The starting design is a 67-residue minibinder that lays its first helix across the strands of its target, a lipocalin-like domain-containing protein from Weeksellaceae. Its second helix and tail add lighter contacts.

Target: MKKLLLAALIGLNAMSCTDRNKDDYNPQLPPITQTGAWTFGCKINGEVMIPQDATQQGPPGGGPLKGLVFGDAIDSRAIVAIDARHGRGGIIIKIPNEIMGKVGTFNFEEIYGGFSVHNENKLYMGAEKNNRFYDSMKDSGRITFTRNDSIVAGTFYCTLRNKDNPNDIIEVTEGRFDLKTKKY

Starting design: NPFNEVSFKGMTDRQKFVAQASLIILEFELKELSKELGRPVPDEEVRKMIKETVKEGIETADALDAQ

Co-folded model of the target and the binder:
């Protein structure tokens, strides 16, 4: 009886929980905090996106894809937040080294061709939604750091454009993050 | 820089995005590995890791599409 009820409630978790719980998946934005809580959330065209780990095994050296990473890359730092489980999209924020350690509000900049092919010292957002890639535009949004030391926390918003179709625009709103660096 | 050699030709936008995200993660992991080793990872090993990371990124993107 208990197992049957659990299976009904969780939709036979071991068998098809993603498809069965599709209409029940209703994530909430995490609270805006600055404690190193390891949170990220935003709305993409009004839909809440919370990063989720992928379920497939990752390769050697790359590891399994984590839904939320803050890393110090070769030329800059990045926040990577991907819903790799429910497909609600993903956000990459590339943070130039010169603003790390600074609190305050900074404008996103325009980059074409995606940031991974350019070692640019620019504040950039890239987004994926519904199998389309969007890039930040000049003055299209802002990021505010309330902590930017051992704790990296703040808020953001941005309007992004598909470079292949400039009338194809998404709005990223109510962005918030509260991360810890591994350097401390 | 082996990361500048990466081609995204023929990928869908989701594949490009997940591959780029996975490569950012790899860059971070390589920095940590080099610190543990006390030397840089040789470029030929980095190229192998990049190829596997791109492959796994594409597979992750495809798994999302299949949902």

Binder F17, A21 and I24 face a largely nonpolar surface, while binder R14 and K31 form salt bridges with target E128 and D72, respectively. All structures and effects on binding here are computed, not measured. Each variant is made from and compared with the running best, initially the starting design.

## Variant 1: F17W/E56V

Q: Binder F17 sits against target I82, G90, I91, I92, A127, E128 and F133, and binder E56 against target G58 and P59. Does F17W/E56V improve complementarity at the interface?

A: No, predicted binding worsens greatly, and no reliable pose emerges. Tryptophan may fit poorly, but its effect cannot be separated from that of E56V.

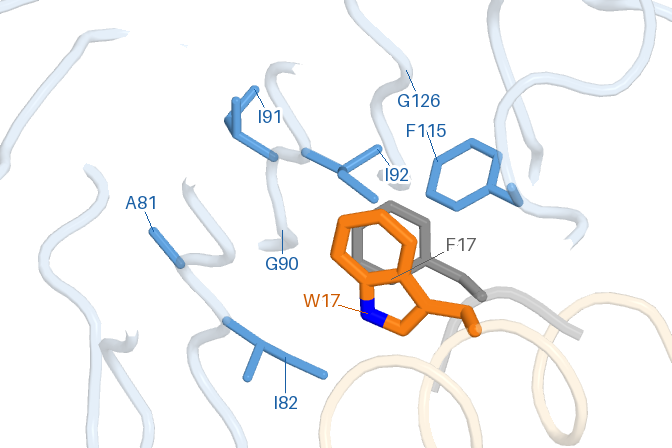
F17W near target I82, I92 and F115, with the old side chain gray, the new one orange and target residues blue. Here and below, any dashes link polar atoms that lie close in one sampled model; the text counts only contacts that most of the models share.

## Variant 2: K16Q/A21W

Q: Binder K16 touches target F133, and binder A21 touches target I82. Gain, loss or no change from K16Q/A21W?

A: A predicted loss. Q16 only grazes target N131, while W21 reaches target L65, V80, I82 and G90 and hydrogen-bonds to E128. The binder shifts, losing contacts made by its D13 and R14, perhaps because tryptophan's bulk displaces the helix.

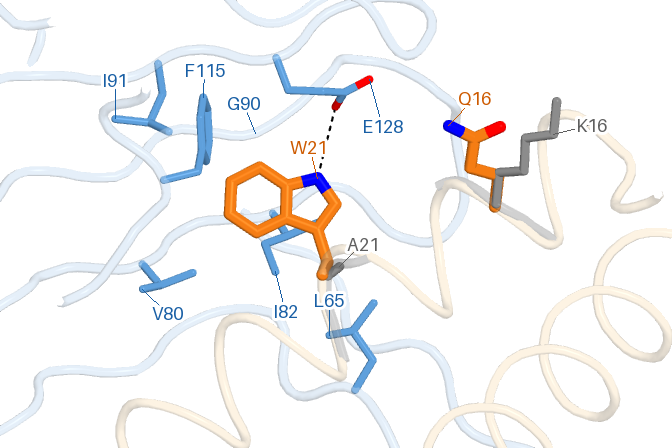
K16Q/A21W near target L65, I82 and E128, with the old binder overlaid on the new pose.

## Variant 3: F17M/A63N

Q: Binder F17 contacts the patch around target I82 and I92, whereas binder A63 just brushes target Q56. Does F17M/A63N make a better or a worse binder?

A: A much worse binder, by prediction, with no dependable placement. Flexible methionine may replace a flat ring poorly, though A63N could contribute.

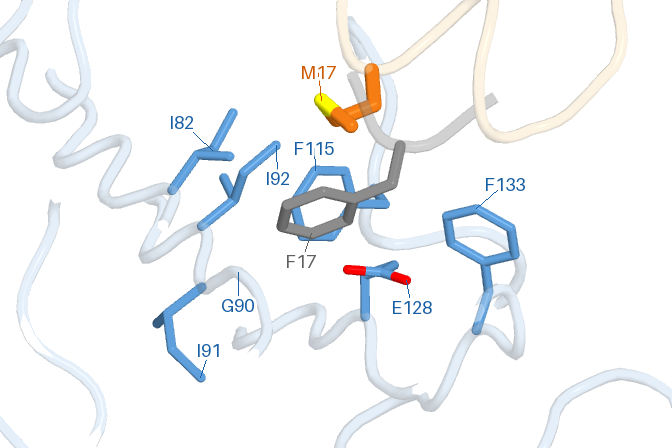
F17M among target I82, I92 and F133.

## Variant 4: F17T/A21L/E56V

Q: Binder F17 and A21 share target I82, and binder E56 meets target G58 and P59. Is F17T/A21L/E56V tolerated without loss of affinity?

A: No, predicted affinity falls sharply and the pose is uncertain. Threonine probably leaves the ring's space unfilled, although no mutation is isolated here.

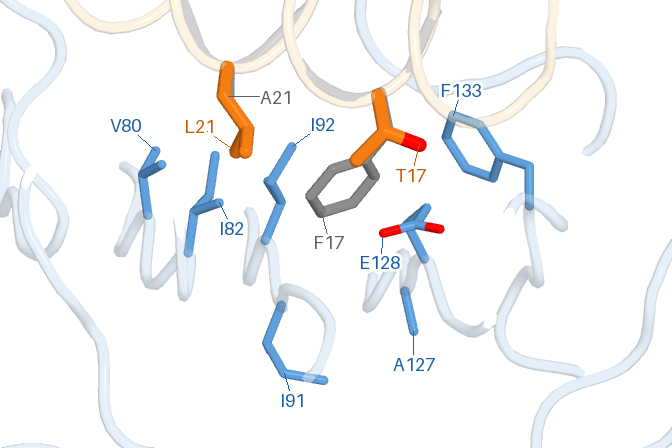
F17T/A21L overlaid on the earlier pose, near target V80, I82 and I92.

## Variant 5: R14F/F17M/F28W

Q: Binder R14 pairs with target E128, binder F17 covers the nonpolar patch, and binder F28 lies on target G71 and D72. Does R14F/F17M/F28W compromise recognition of the target?

A: Yes, modelled recognition is badly compromised, leaving no trustworthy pose. Removing a salt bridge while reshaping both aromatic contacts is plausibly too disruptive.

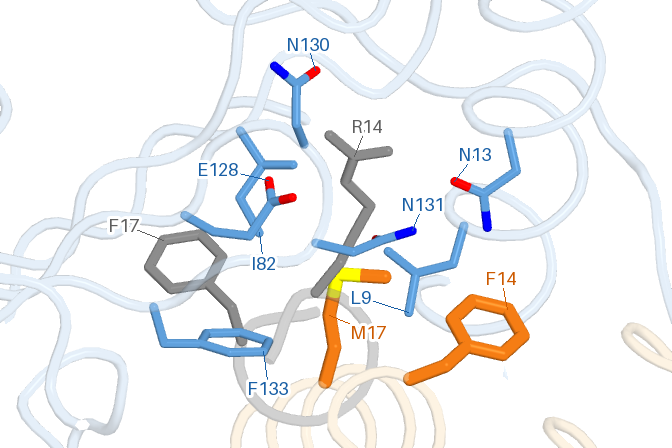
R14F/F17M beside target I82, E128, N131 and F133.

## Variant 6: N1S

Q: Binder N1, in the opening loop, scarcely reaches target I74. Will N1S let the binder engage the target more strongly?

A: No, it is predicted to engage far less strongly, without a settled pose. That faint contact does not explain so large an effect.

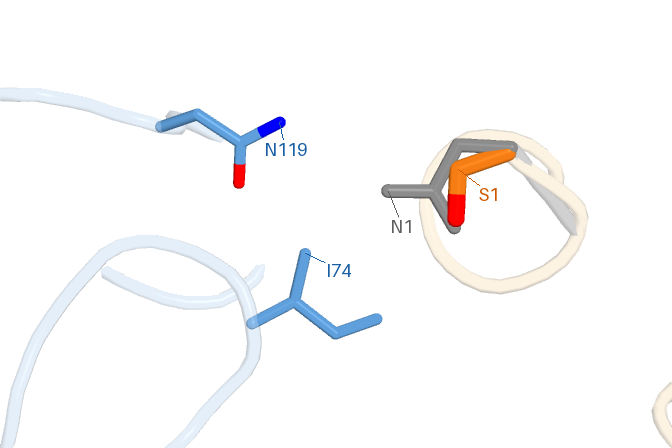
N1S overlaid on the earlier pose, near target I74 and N119.

## Variant 7: R14M/Q20M/E59K

Q: Binder R14 contacts target E128 and N131, binder Q20 touches target F133, and binder E59 has no consistent partner. Does R14M/Q20M/E59K improve the fit?

A: No, computed binding is far worse, and the binder cannot be placed reliably. Losing the salt bridge to target E128 is one possible cause.

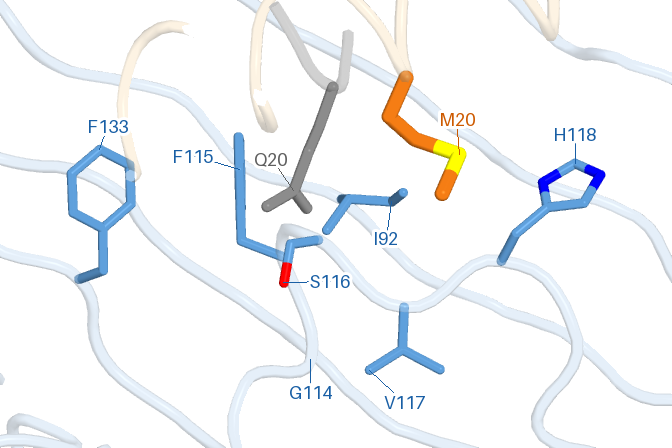
Q20M near target F115, H118 and F133.

## Variant 8: R14E/F17H/E29Q

Q: Binder R14 and F17 both touch target E128, while binder E29 makes no lasting contact. Gain, loss or no change from R14E/F17H/E29Q?

A: A large predicted loss, with no clear pose. Glutamate may repel target E128, and histidine may be too polar for the nearby isoleucines.

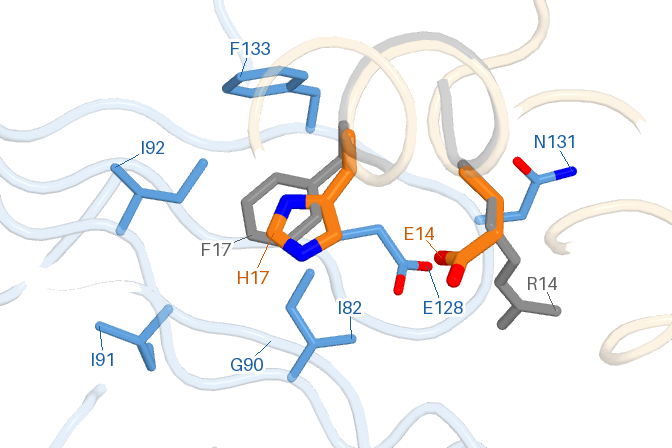
R14E/F17H overlaid on the earlier pose, near target I82, E128 and N131.

## Variant 9: V18M/E29S

Q: In the first helix, binder V18 grazes target L65, and binder E29 has no regular partner. Does V18M/E29S make a better or a worse binder?

A: A far better binder, as predicted, and it becomes the running best. M18 rests on target I82, S29 remains unengaged, and binder L64 leaves target R85. Methionine's longer nonpolar reach may help, though E29S could share the credit.

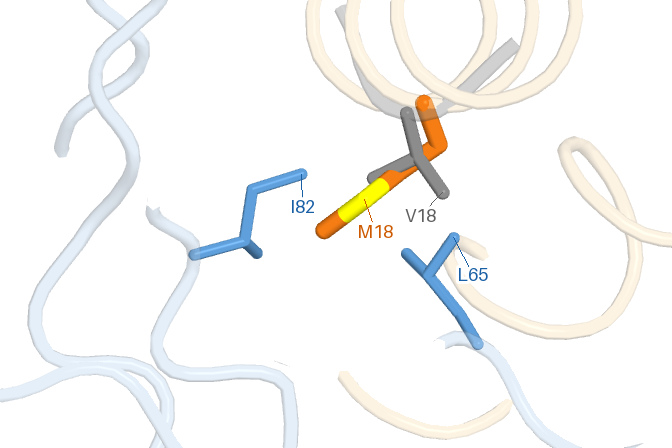
V18M beside target L65 and I82.

## Variant 10: M18R/E59Q

Q: Binder M18 rests on target I82, and binder E59 now skims target Q56 and P59. Is M18R/E59Q tolerated without loss of affinity?

A: No, expected affinity drops steeply, and no convincing pose remains. Arginine's charge probably suits this nonpolar spot poorly, although E59Q is not tested separately.

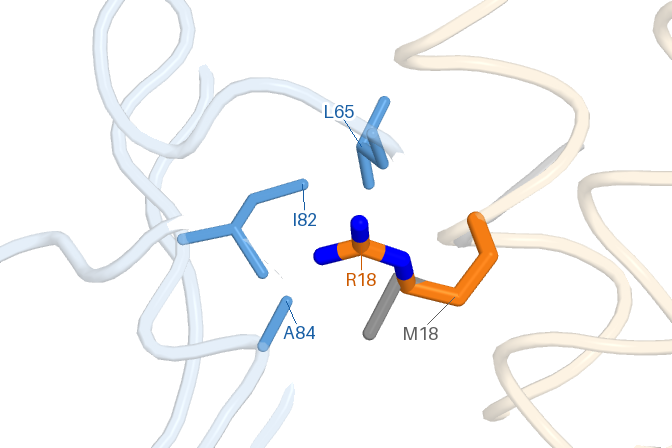
M18R overlaid on the earlier pose, near target L65, I82 and A84.

## Variant 11: D13G

Q: Binder D13 touches target R132 and F133 and hydrogen-bonds to the latter's backbone, but lies near the like-charged target D164. Does D13G compromise recognition?

A: No, predicted recognition improves, and D13G joins the running best. The pose shifts: binder G13 hydrogen-bonds through its backbone to target N131, and binder T12 and Q67 gain hydrogen bonds to target N131 and A84, respectively. Contacts with target A127 and P59 disappear, as does the salt bridge to target D72. Relieved repulsion and a closer backbone approach may outweigh these losses.

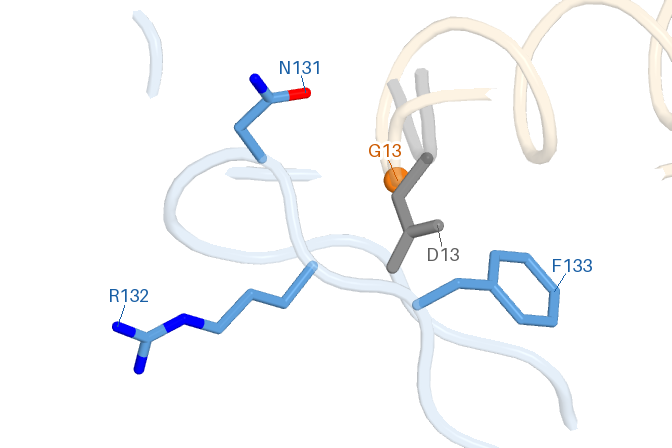
D13G beside target N131, R132 and F133.

## Variant 12: N1S/S29E/T53A

Q: Binder N1 now leans on target H118, while binder S29 and T53 lack stable contacts. Will N1S/S29E/T53A let the binder engage more strongly?

A: Yes, more strongly in the prediction, making this the running best. S1 only brushes target H118, E29 and A53 remain unengaged, and binder K31 gains target I74. The contacts do not explain why N1S, harmful alone in the starting design, is accommodated here.

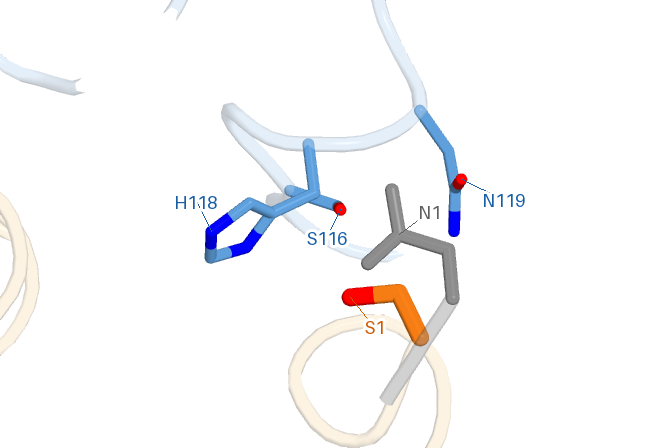
N1S near target S116, H118 and N119.

## Variant 13: F3H/F28I

Q: Binder F3 touches target H118, and binder F28 now spans target V69 through A73, plus A78. Does F3H/F28I improve complementarity?

A: No, predicted binding worsens. H3 keeps target H118, but I28 retains only target G71. Binder K31 loses target I74, although binder F17 and M18 regain target A127 and I82. Isoleucine probably cannot cover the strand as a flat ring does.

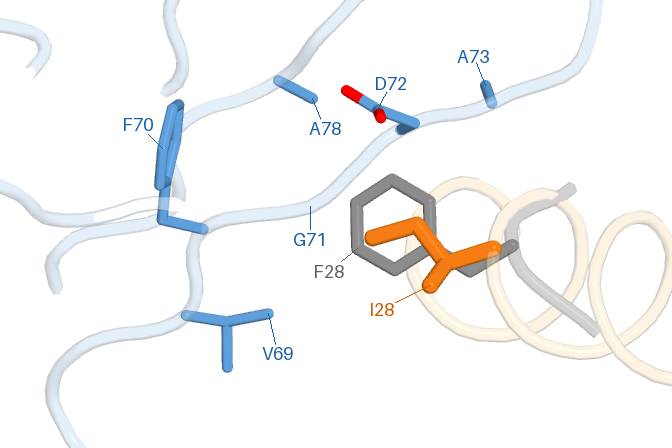
F28I against target V69 through A73 and A78.

## Variant 14: G13F/F17I/E29V

Q: Binder G13 hydrogen-bonds to target N131, binder F17 covers target V80, I82 and I92, and binder E29 is unengaged. Gain, loss or no change from G13F/F17I/E29V?

A: A heavy computed loss, with the pose unresolved. Bulk at position 13 may obstruct the backbone's approach, and branched isoleucine may fill the ring's site poorly.

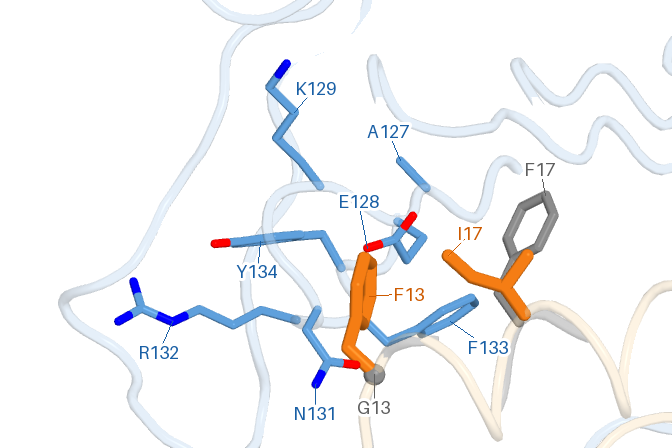
G13F/F17I overlaid on the earlier pose, near target E128, N131 and F133.

## Variant 15: F28Y/A63I

Q: Binder F28 lies over target V69 through A73 and A78, while binder A63 has no persistent contact. Does F28Y/A63I make a better or a worse binder?

A: A far worse binder, by prediction. Y28 hydrogen-bonds to the backbone of target A78 but loses V69 and F70, and I63 grazes target I10. Binder K31 loses target A73 and I74. Accommodating the hydroxyl may pull the ring out of place, though A63I could also matter.

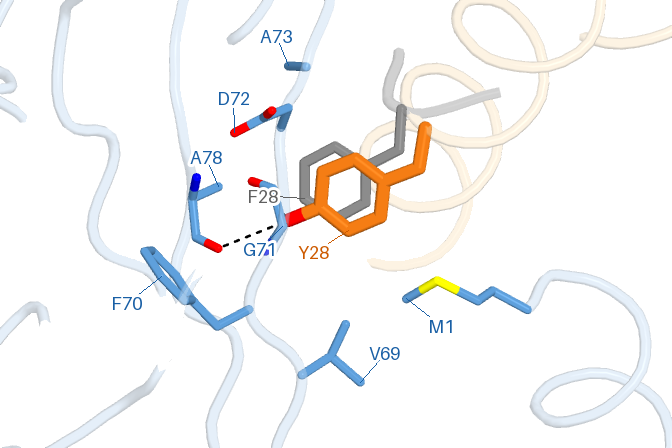
F28Y against target V69 through A73 and A78.

## The resulting design

The overall best is variant 12, predicted to bind far better than the start and modelled with a confident interface. It carries N1S/D13G/V18M/T53A, with position 29 back to glutamate.

Final design: SPFNEVSFKGMTGRQKFMAQASLIILEFELKELSKELGRPVPDEEVRKMIKEAVKEGIETADALDAQ

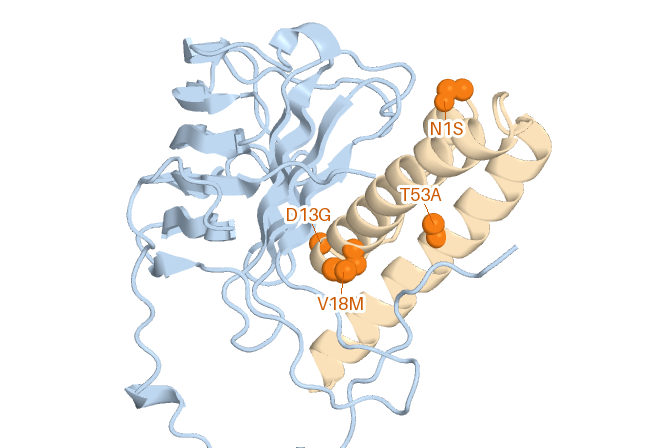
The final complex, with the target pale blue, the binder pale orange and side chains that differ from the start as orange spheres.

## What this target wants

The predictions favor a first helix with phenylalanine at binder positions 17 and 28, one on the patch around target I82 and I92, the other across the strand around target G71. Every variant replacing either fares worse, though always with accompanying mutations. Between them, nonpolar binder M18 and I24 extend the contact surface, although I24 is never varied. At the helix's start, the predictions favor glycine at 13, close to target N131, and arginine at 14, paired with target E128.

They disfavor aspartate at binder position 13. Less certainly, because the mutations come in combination, they also disfavor bulk at 13 or 21, positive charge at 18, loss of positive charge at 14 and a hydroxyl on the ring at 28.